# Substitutions in a nanobody directed at RimI

A helix-borne phenylalanine, set among hydrophobic and charged neighbors, marks the surface considered here on the ribosomal protein S18 acetylase RimI from Bacillota. The binder is a 119-residue nanobody (VHH). All structures and binding outcomes below come from calculation, and none has been measured.

Target sequence: MNIRFGEENDYLQLAELKWLHMEEDDMDYNEINLLGVDRQVFISEYVSFLKMNSSYQIFVAEEDGSIISAMFICIIPKLPKPNRKSESIAYLTSVYTRKEYRNKEIGSKLLAFIKDYAIKQKCELLFVWPSDKSVHWYERNGFSNENEIYECGLLGE

Starting nanobody: QVQLVESGGGLVQPGGSLRLSCAASGSTEDLSPMGWYRQAPGEQRESVASMFLSGTTDYADSVKGRFTISRDNAKNTVALQMNSLKPEDTAVYYCHAAAIGTRRISEYWGQGTQVTVSS

In silico complex, binder last:
Amino acid sequence: MNIRFGEENDYLQLAELKWLHMEEDDMDYNEINLLGVDRQVFISEYVSFLKMNSSYQIFVAEEDGSIISAMFICIIPKLPKPNRKSESIAYLTSVYTRKEYRNKEIGSKLLAFIKDYAIKQKCELLFVWPSDKSVHWYERNGFSNENEIYECGLLGE
Amino acid sequence: QVQLVESGGGLVQPGGSLRLSCAASGSTEDLSPMGWYRQAPGEQRESVASMFLSGTTDYADSVKGRFTISRDNAKNTVALQMNSLKPEDTAVYYCHAAAIGTRRISEYWGQGTQVTVSS
């Protein structure tokens, strides 16, 4: 198993992993992520997004040329405050480990690399919106629900 | 360029203890993680213990509760305290470190130190 940054040669596999993740979420949570969506169109658009957008740092665990776990972070710089320098926050998203590779601490090891990267990038925190089934995994990995975030839905009903 | 130098291997009886040490030298960046892998004859190299700058530790299931990893951040030095050693712990132990840069993750390996647990 090799942990590294995701690169352009990985974008097809990452798009396929995103589709698989969405299939699982739709099944687990009765969501409609895939409803009315052509898979090939999604994959093409996802790959294009990654090629044209550098906002995300991609972390992968690979084995025998296959990506078995992938995680994305976006670093959001904060405005400076008196007494505080170089503070950022890191948004963790698209966290996925293939089913057959779960419960082998692969995801936890990949997340530990991400935490160290965020520290080196002067991030003061790493945050995520966890799925219901992943809450305990995040807690075992040092996440807690101690911050209050207020959300205002902006999509029409 | 980073060089890793191990010390502390040797021969010990079952139930005994050894302490491995590894020091990084050369063009040291902030190395993370630092830790230990081992390889027994005829087997694949396996992770034993790793320590991250975040304070996160990772242990192989076979060594949990017996081995303790520690790190001196100021010196880029990592140590492995190995207690209650078993014949199954016999292997070459390699120091390992990563450097997480902006464009790639680089890995460094020591030369290895032999640990032998036998009656």

Residues are numbered sequentially along each chain, without an antibody numbering scheme. Each design is made from, and compared with, the best nanobody so far, called the template. The starting nanobody cannot be placed reliably on the target.

## F52M and L53F

The CDR2 substitutions F52M and L53F are together computed to be unfavorable. Neither this design nor the template has a dependable pose, so contacts cannot explain the difference. The starting sequence is retained.

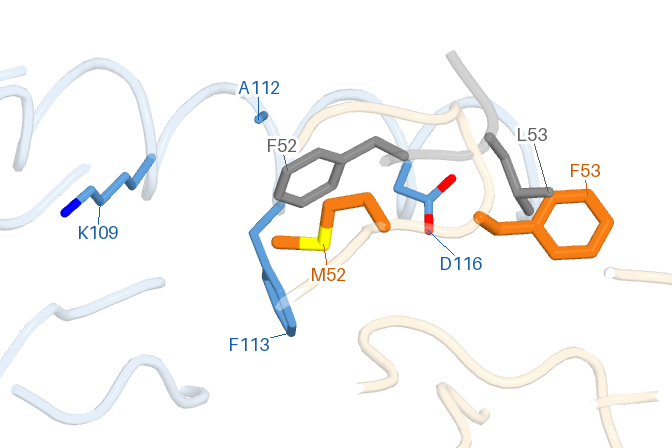
F52M and L53F are shown with target K109, A112, F113 and D116, with old side chains in gray, new ones in orange and target residues in blue. In every panel, a dashed line is a polar contact in that particular model; the discussion ignores those that don't recur across predictions.

## D30N and R103Q

With D30N in CDR1 and R103Q in CDR3, predicted binding is essentially unchanged. Replacing two charges with neutral amides leaves the binding mode unresolved, and neither substitution is kept.

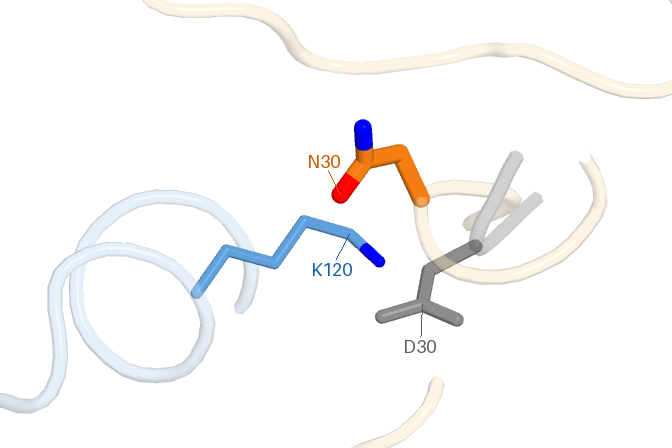
D30N is shown with target K120.

## A98F

A98F, in CDR3, is favored by the calculation. A defined pose emerges, with the new ring resting against target F113. An aromatic side chain plausibly offers this helix a hydrophobic surface that alanine is too small to supply. This design becomes the template.

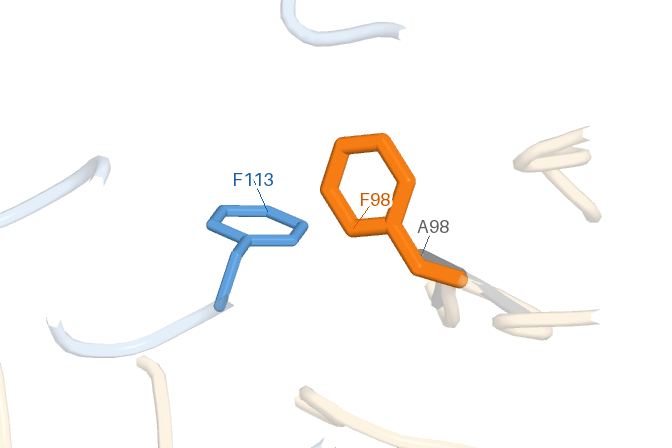
A98F is shown with target F113.

## S54N

With S54N in CDR2, predicted binding is improved. The serine lies against target K115 and makes a backbone hydrogen bond to target D116, whereas the asparagine meets target I119 in a shifted pose. Binder P33 gains contacts with target A112 and D116, and binder F52 exchanges target F113 for K115. Packing is lost between binder S32 and target D116, and between binder I100 and target Y117. The benefit may therefore reflect the whole rearrangement. S54N is carried forward.

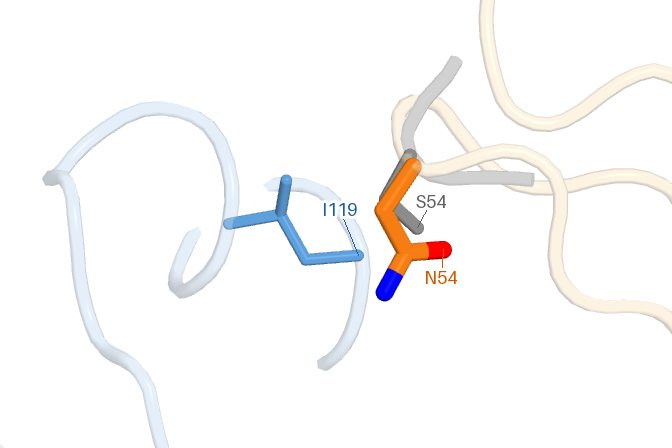
S54N is shown with target I119, with the old binder superimposed on the new pose.

## I100K

The CDR3 substitution I100K is strongly disfavored. The template's isoleucine contacts target F113, D116 and K120, but the lysine design has no reliable placement. A positive charge is probably costly beside the target's F113 ring and K120, despite the nearby aspartate. The template stands.

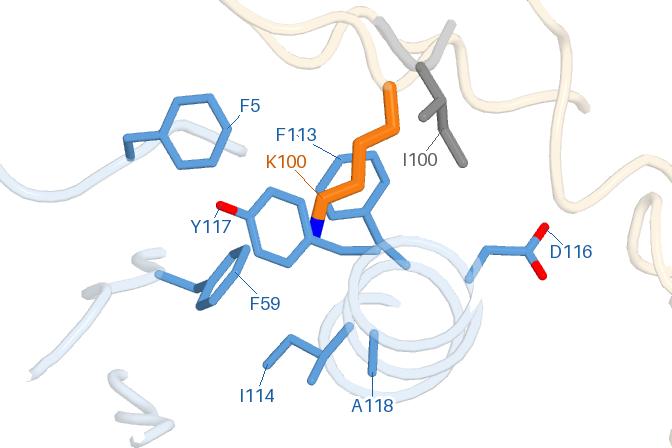
I100K is overlaid on the earlier pose, with target F5, F59, F113, I114, D116, Y117 and A118.

## F98T

F98T greatly reduces predicted binding. In the template, this CDR3 phenylalanine spans target I3 on a strand and K109 and F113 on the helix; with threonine, the pose becomes uncertain. Like the original alanine, threonine seems too short to bridge these elements, and binder F98 stays.

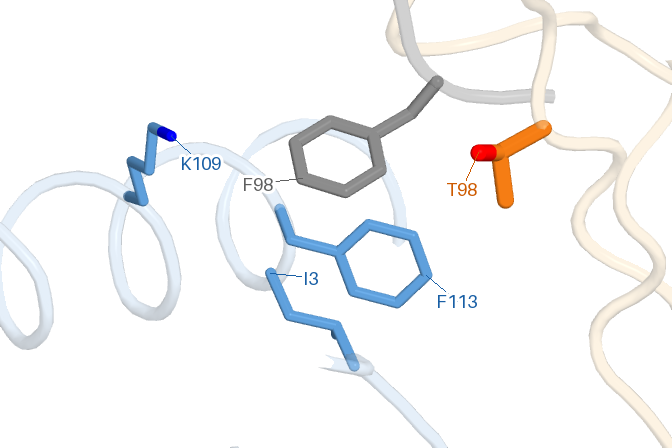
F98T is shown with target I3, K109 and F113.

## I100L

I100L is computed to be strongly favorable. Isoleucine touches target F113, D116 and K120, while leucine sits among three target aromatics, F5, F113 and Y117. Moving the branch one carbon outward apparently fits the same hydrophobic volume into more suitable surroundings. Elsewhere, binder S32 gains a backbone hydrogen bond to target K120, binder F52 reaches target I119, and binder P33 loses target A112. Leucine enters the template.

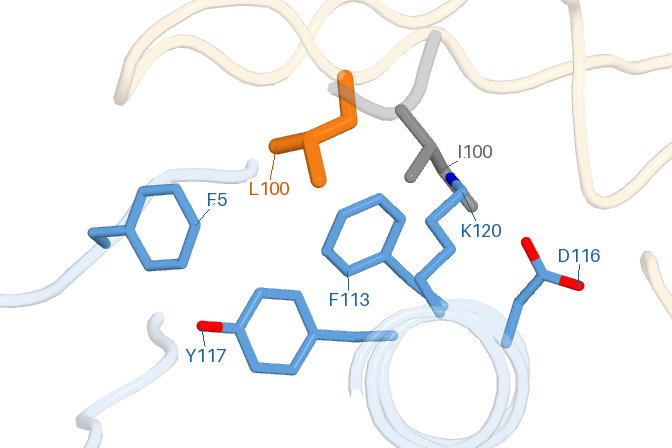
I100L is shown with target F5, F113, D116, Y117 and K120.

## F98L and I105V

The CDR3 pair F98L and I105V is strongly disfavored by the calculation. In the template, binder F98 contacts target I3, K109 and F113, and binder I105 covers target I3, R4, F5 and F113. The new design lacks a dependable pose. Shrinking both side chains may underfill their shared patch, although their separate effects are unknown. Neither is adopted.

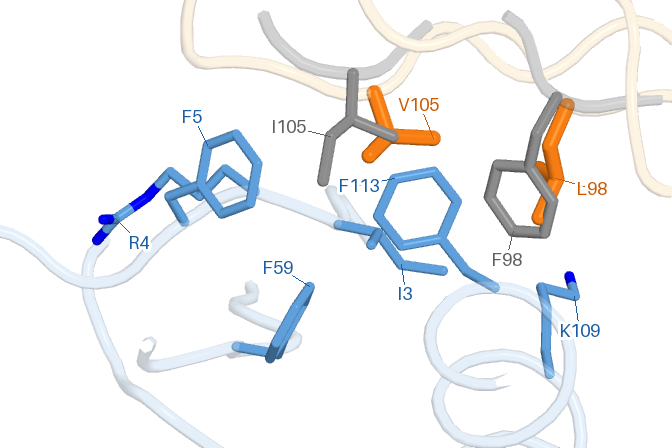
F98L and I105V are shown with target I3, R4, F5, F59, K109 and F113.

## N54M

Predicted binding is sharply reduced by N54M in CDR2. Asparagine rests on target I119, and methionine leaves the nanobody without a settled position. The contact alone does not explain this, since methionine would ordinarily suit an isoleucine neighbor. Asparagine is retained.

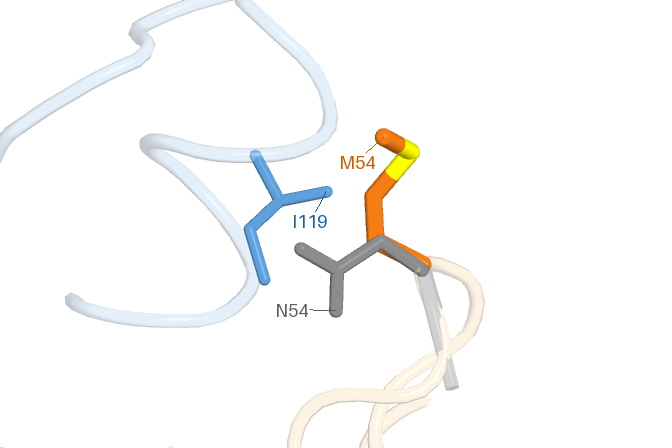
N54M is overlaid on the earlier pose, with target I119.

## S32K

S32K, in CDR1, is computed to be highly unfavorable. Serine forms a hydrogen bond to target D116 and a backbone hydrogen bond to target K120; the lysine design yields no trustworthy complex. Lysine may be too long for this close polar arrangement, and may be repelled by target K120. It is discarded.

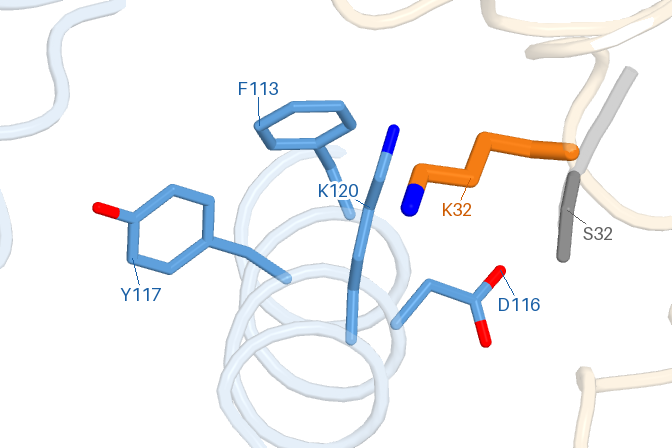
S32K is shown with target F113, D116, Y117 and K120.

## L53K and D58L

Combining L53K and D58L in CDR2 greatly reduces predicted binding. Binder L53 lies against target I119 and K120, with a backbone hydrogen bond to target D116, while binder D58 forms a salt bridge with target K115. No reliable pose survives. Adding a positive charge near one target lysine and removing the partner of another could both contribute. The template is unchanged.

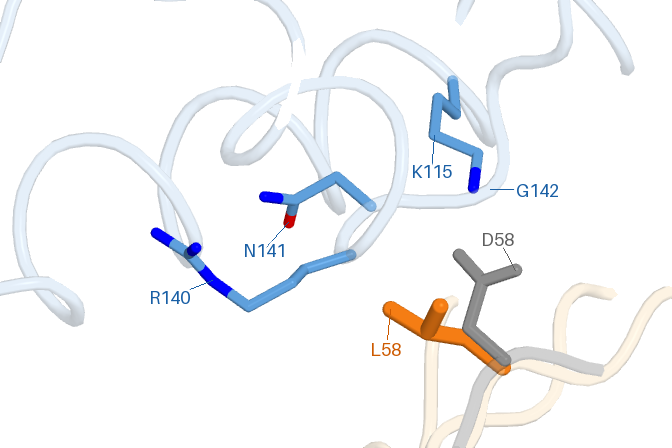
D58L is overlaid on the earlier pose, with target K115, R140, N141 and G142.

## L53T and R104T

L53T in CDR2 and R104T in CDR3 are jointly favored. Binder T53 gives up leucine's contact with target I119, but keeps the packing against target K120 and the backbone bond to target D116, and adds a second hydrogen bond to that aspartate. Binder position 104 only grazes target F5, before and after. The added bond is a plausible explanation, but neither substitution is tested alone. Both are carried forward.

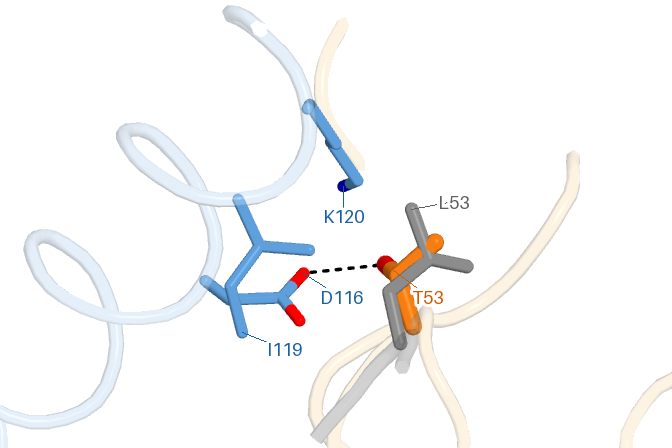
L53T is shown with target D116, I119 and K120.

## F52L and N54L

The CDR2 pair F52L and N54L is computed to be unfavorable. Binder L52 preserves contacts with target K115, D116 and I119 but loses target A112. Binder L54 still meets target I119, which binder T53 now also touches. Reduced coverage of the helix or loss of the amide could be responsible, and the pair is not kept.

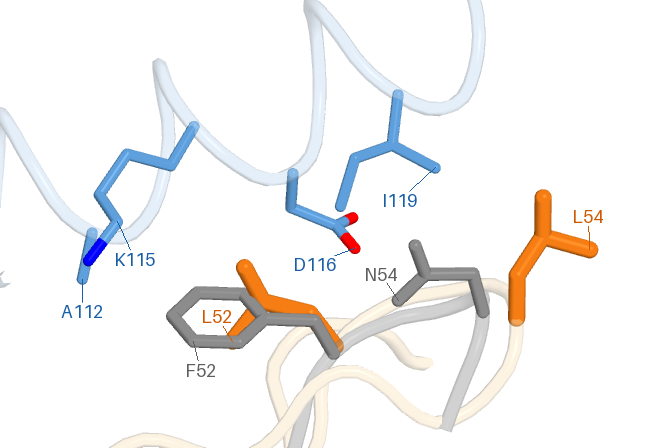
F52L and N54L are shown with target A112, K115, D116 and I119.

## N54S

The reversion N54S is strongly disfavored. The template's asparagine contacts target I119, whereas the serine design cannot be positioned with confidence. Serine supported a pose in an earlier template, which suggests that the intervening substitutions increase the dependence on asparagine. Binder N54 remains.

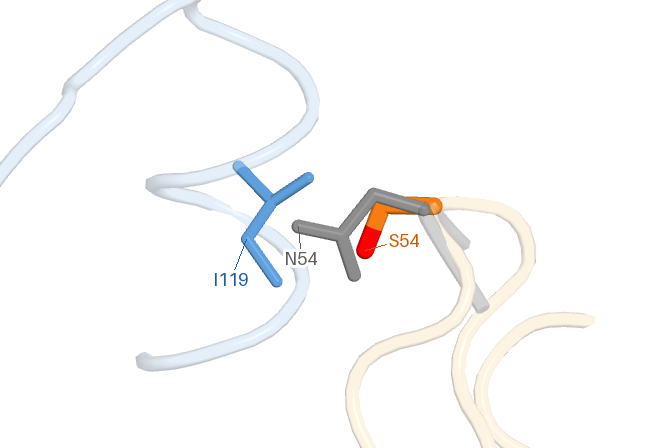
N54S is overlaid on the earlier pose, with target I119.

## F52T

With F52T, predicted binding is greatly reduced. The CDR2 phenylalanine lies across target A112, K115, D116 and I119, and its replacement leaves the pose undetermined. Small, polar threonine probably cannot cover these two helical turns, so the template keeps its ring.

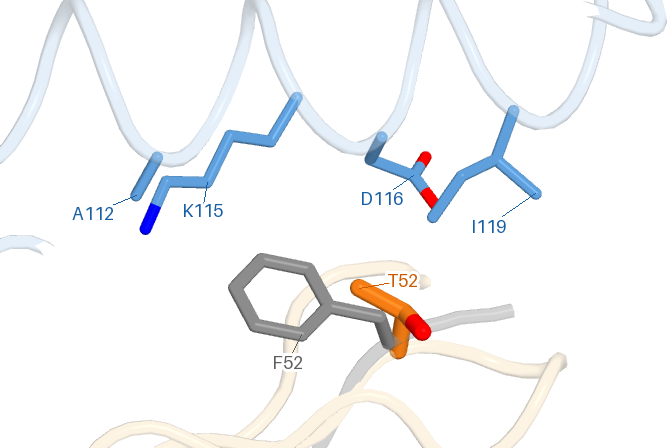
F52T is shown with target A112, K115, D116 and I119.

## T102P

T102P, in CDR3, leaves predicted binding about the same. Neither residue makes a persistent target contact, consistent with a position outside the interface. The substitution is not adopted.

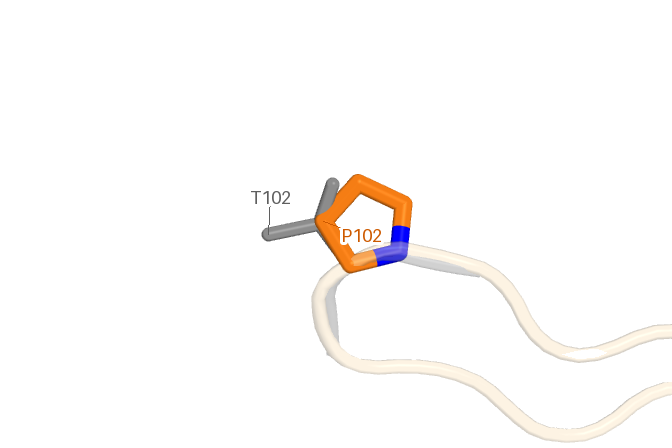
T102P is shown, with no target residue near enough to be drawn.

## The final design and what the predictions favor

The best design overall carries L53T, S54N, A98F, I100L and R104T. Its interface is modelled with confidence, and its predicted binding is greatly improved over the start.

Final nanobody: QVQLVESGGGLVQPGGSLRLSCAASGSTEDLSPMGWYRQAPGEQRESVASMFTNGTTDYADSVKGRFTISRDNAKNTVALQMNSLKPEDTAVYYCHAFALGTRTISEYWGQGTQVTVSS

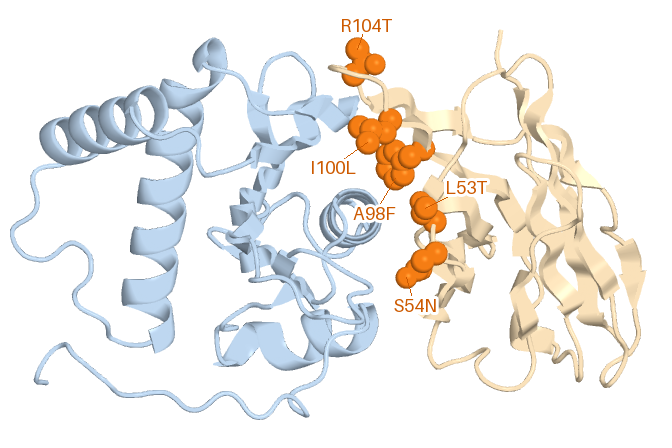
The final complex is shown with the target in pale blue, the binder in pale orange and the side chains that differ from the start as orange spheres.

The predictions favor a hydrophobic CDR3 cluster around target F113 and the neighboring strand bearing I3 and F5. Binder F98 supplies a large ring, L100 a branched chain that also reaches target Y117, and I105 further coverage of the strand. Along the helix, the preferred binder has an aromatic at 52 and asparagine at 54, although the contacts do not explain the latter preference.

Polar partners complete the modelled interface. The small hydroxyl residues at binder positions 32 and 53 hydrogen-bond to target D116, and the binder's acidic D58 and E107 pair with target K115 and K109, respectively.

The calculations disfavor lysine at binder positions 32 and 100, small residues at 52 and 98, and serine or methionine at 54. Evidence from paired substitutions also argues against trimming 98 and 105 together, or placing lysine at 53 while removing the acid at 58.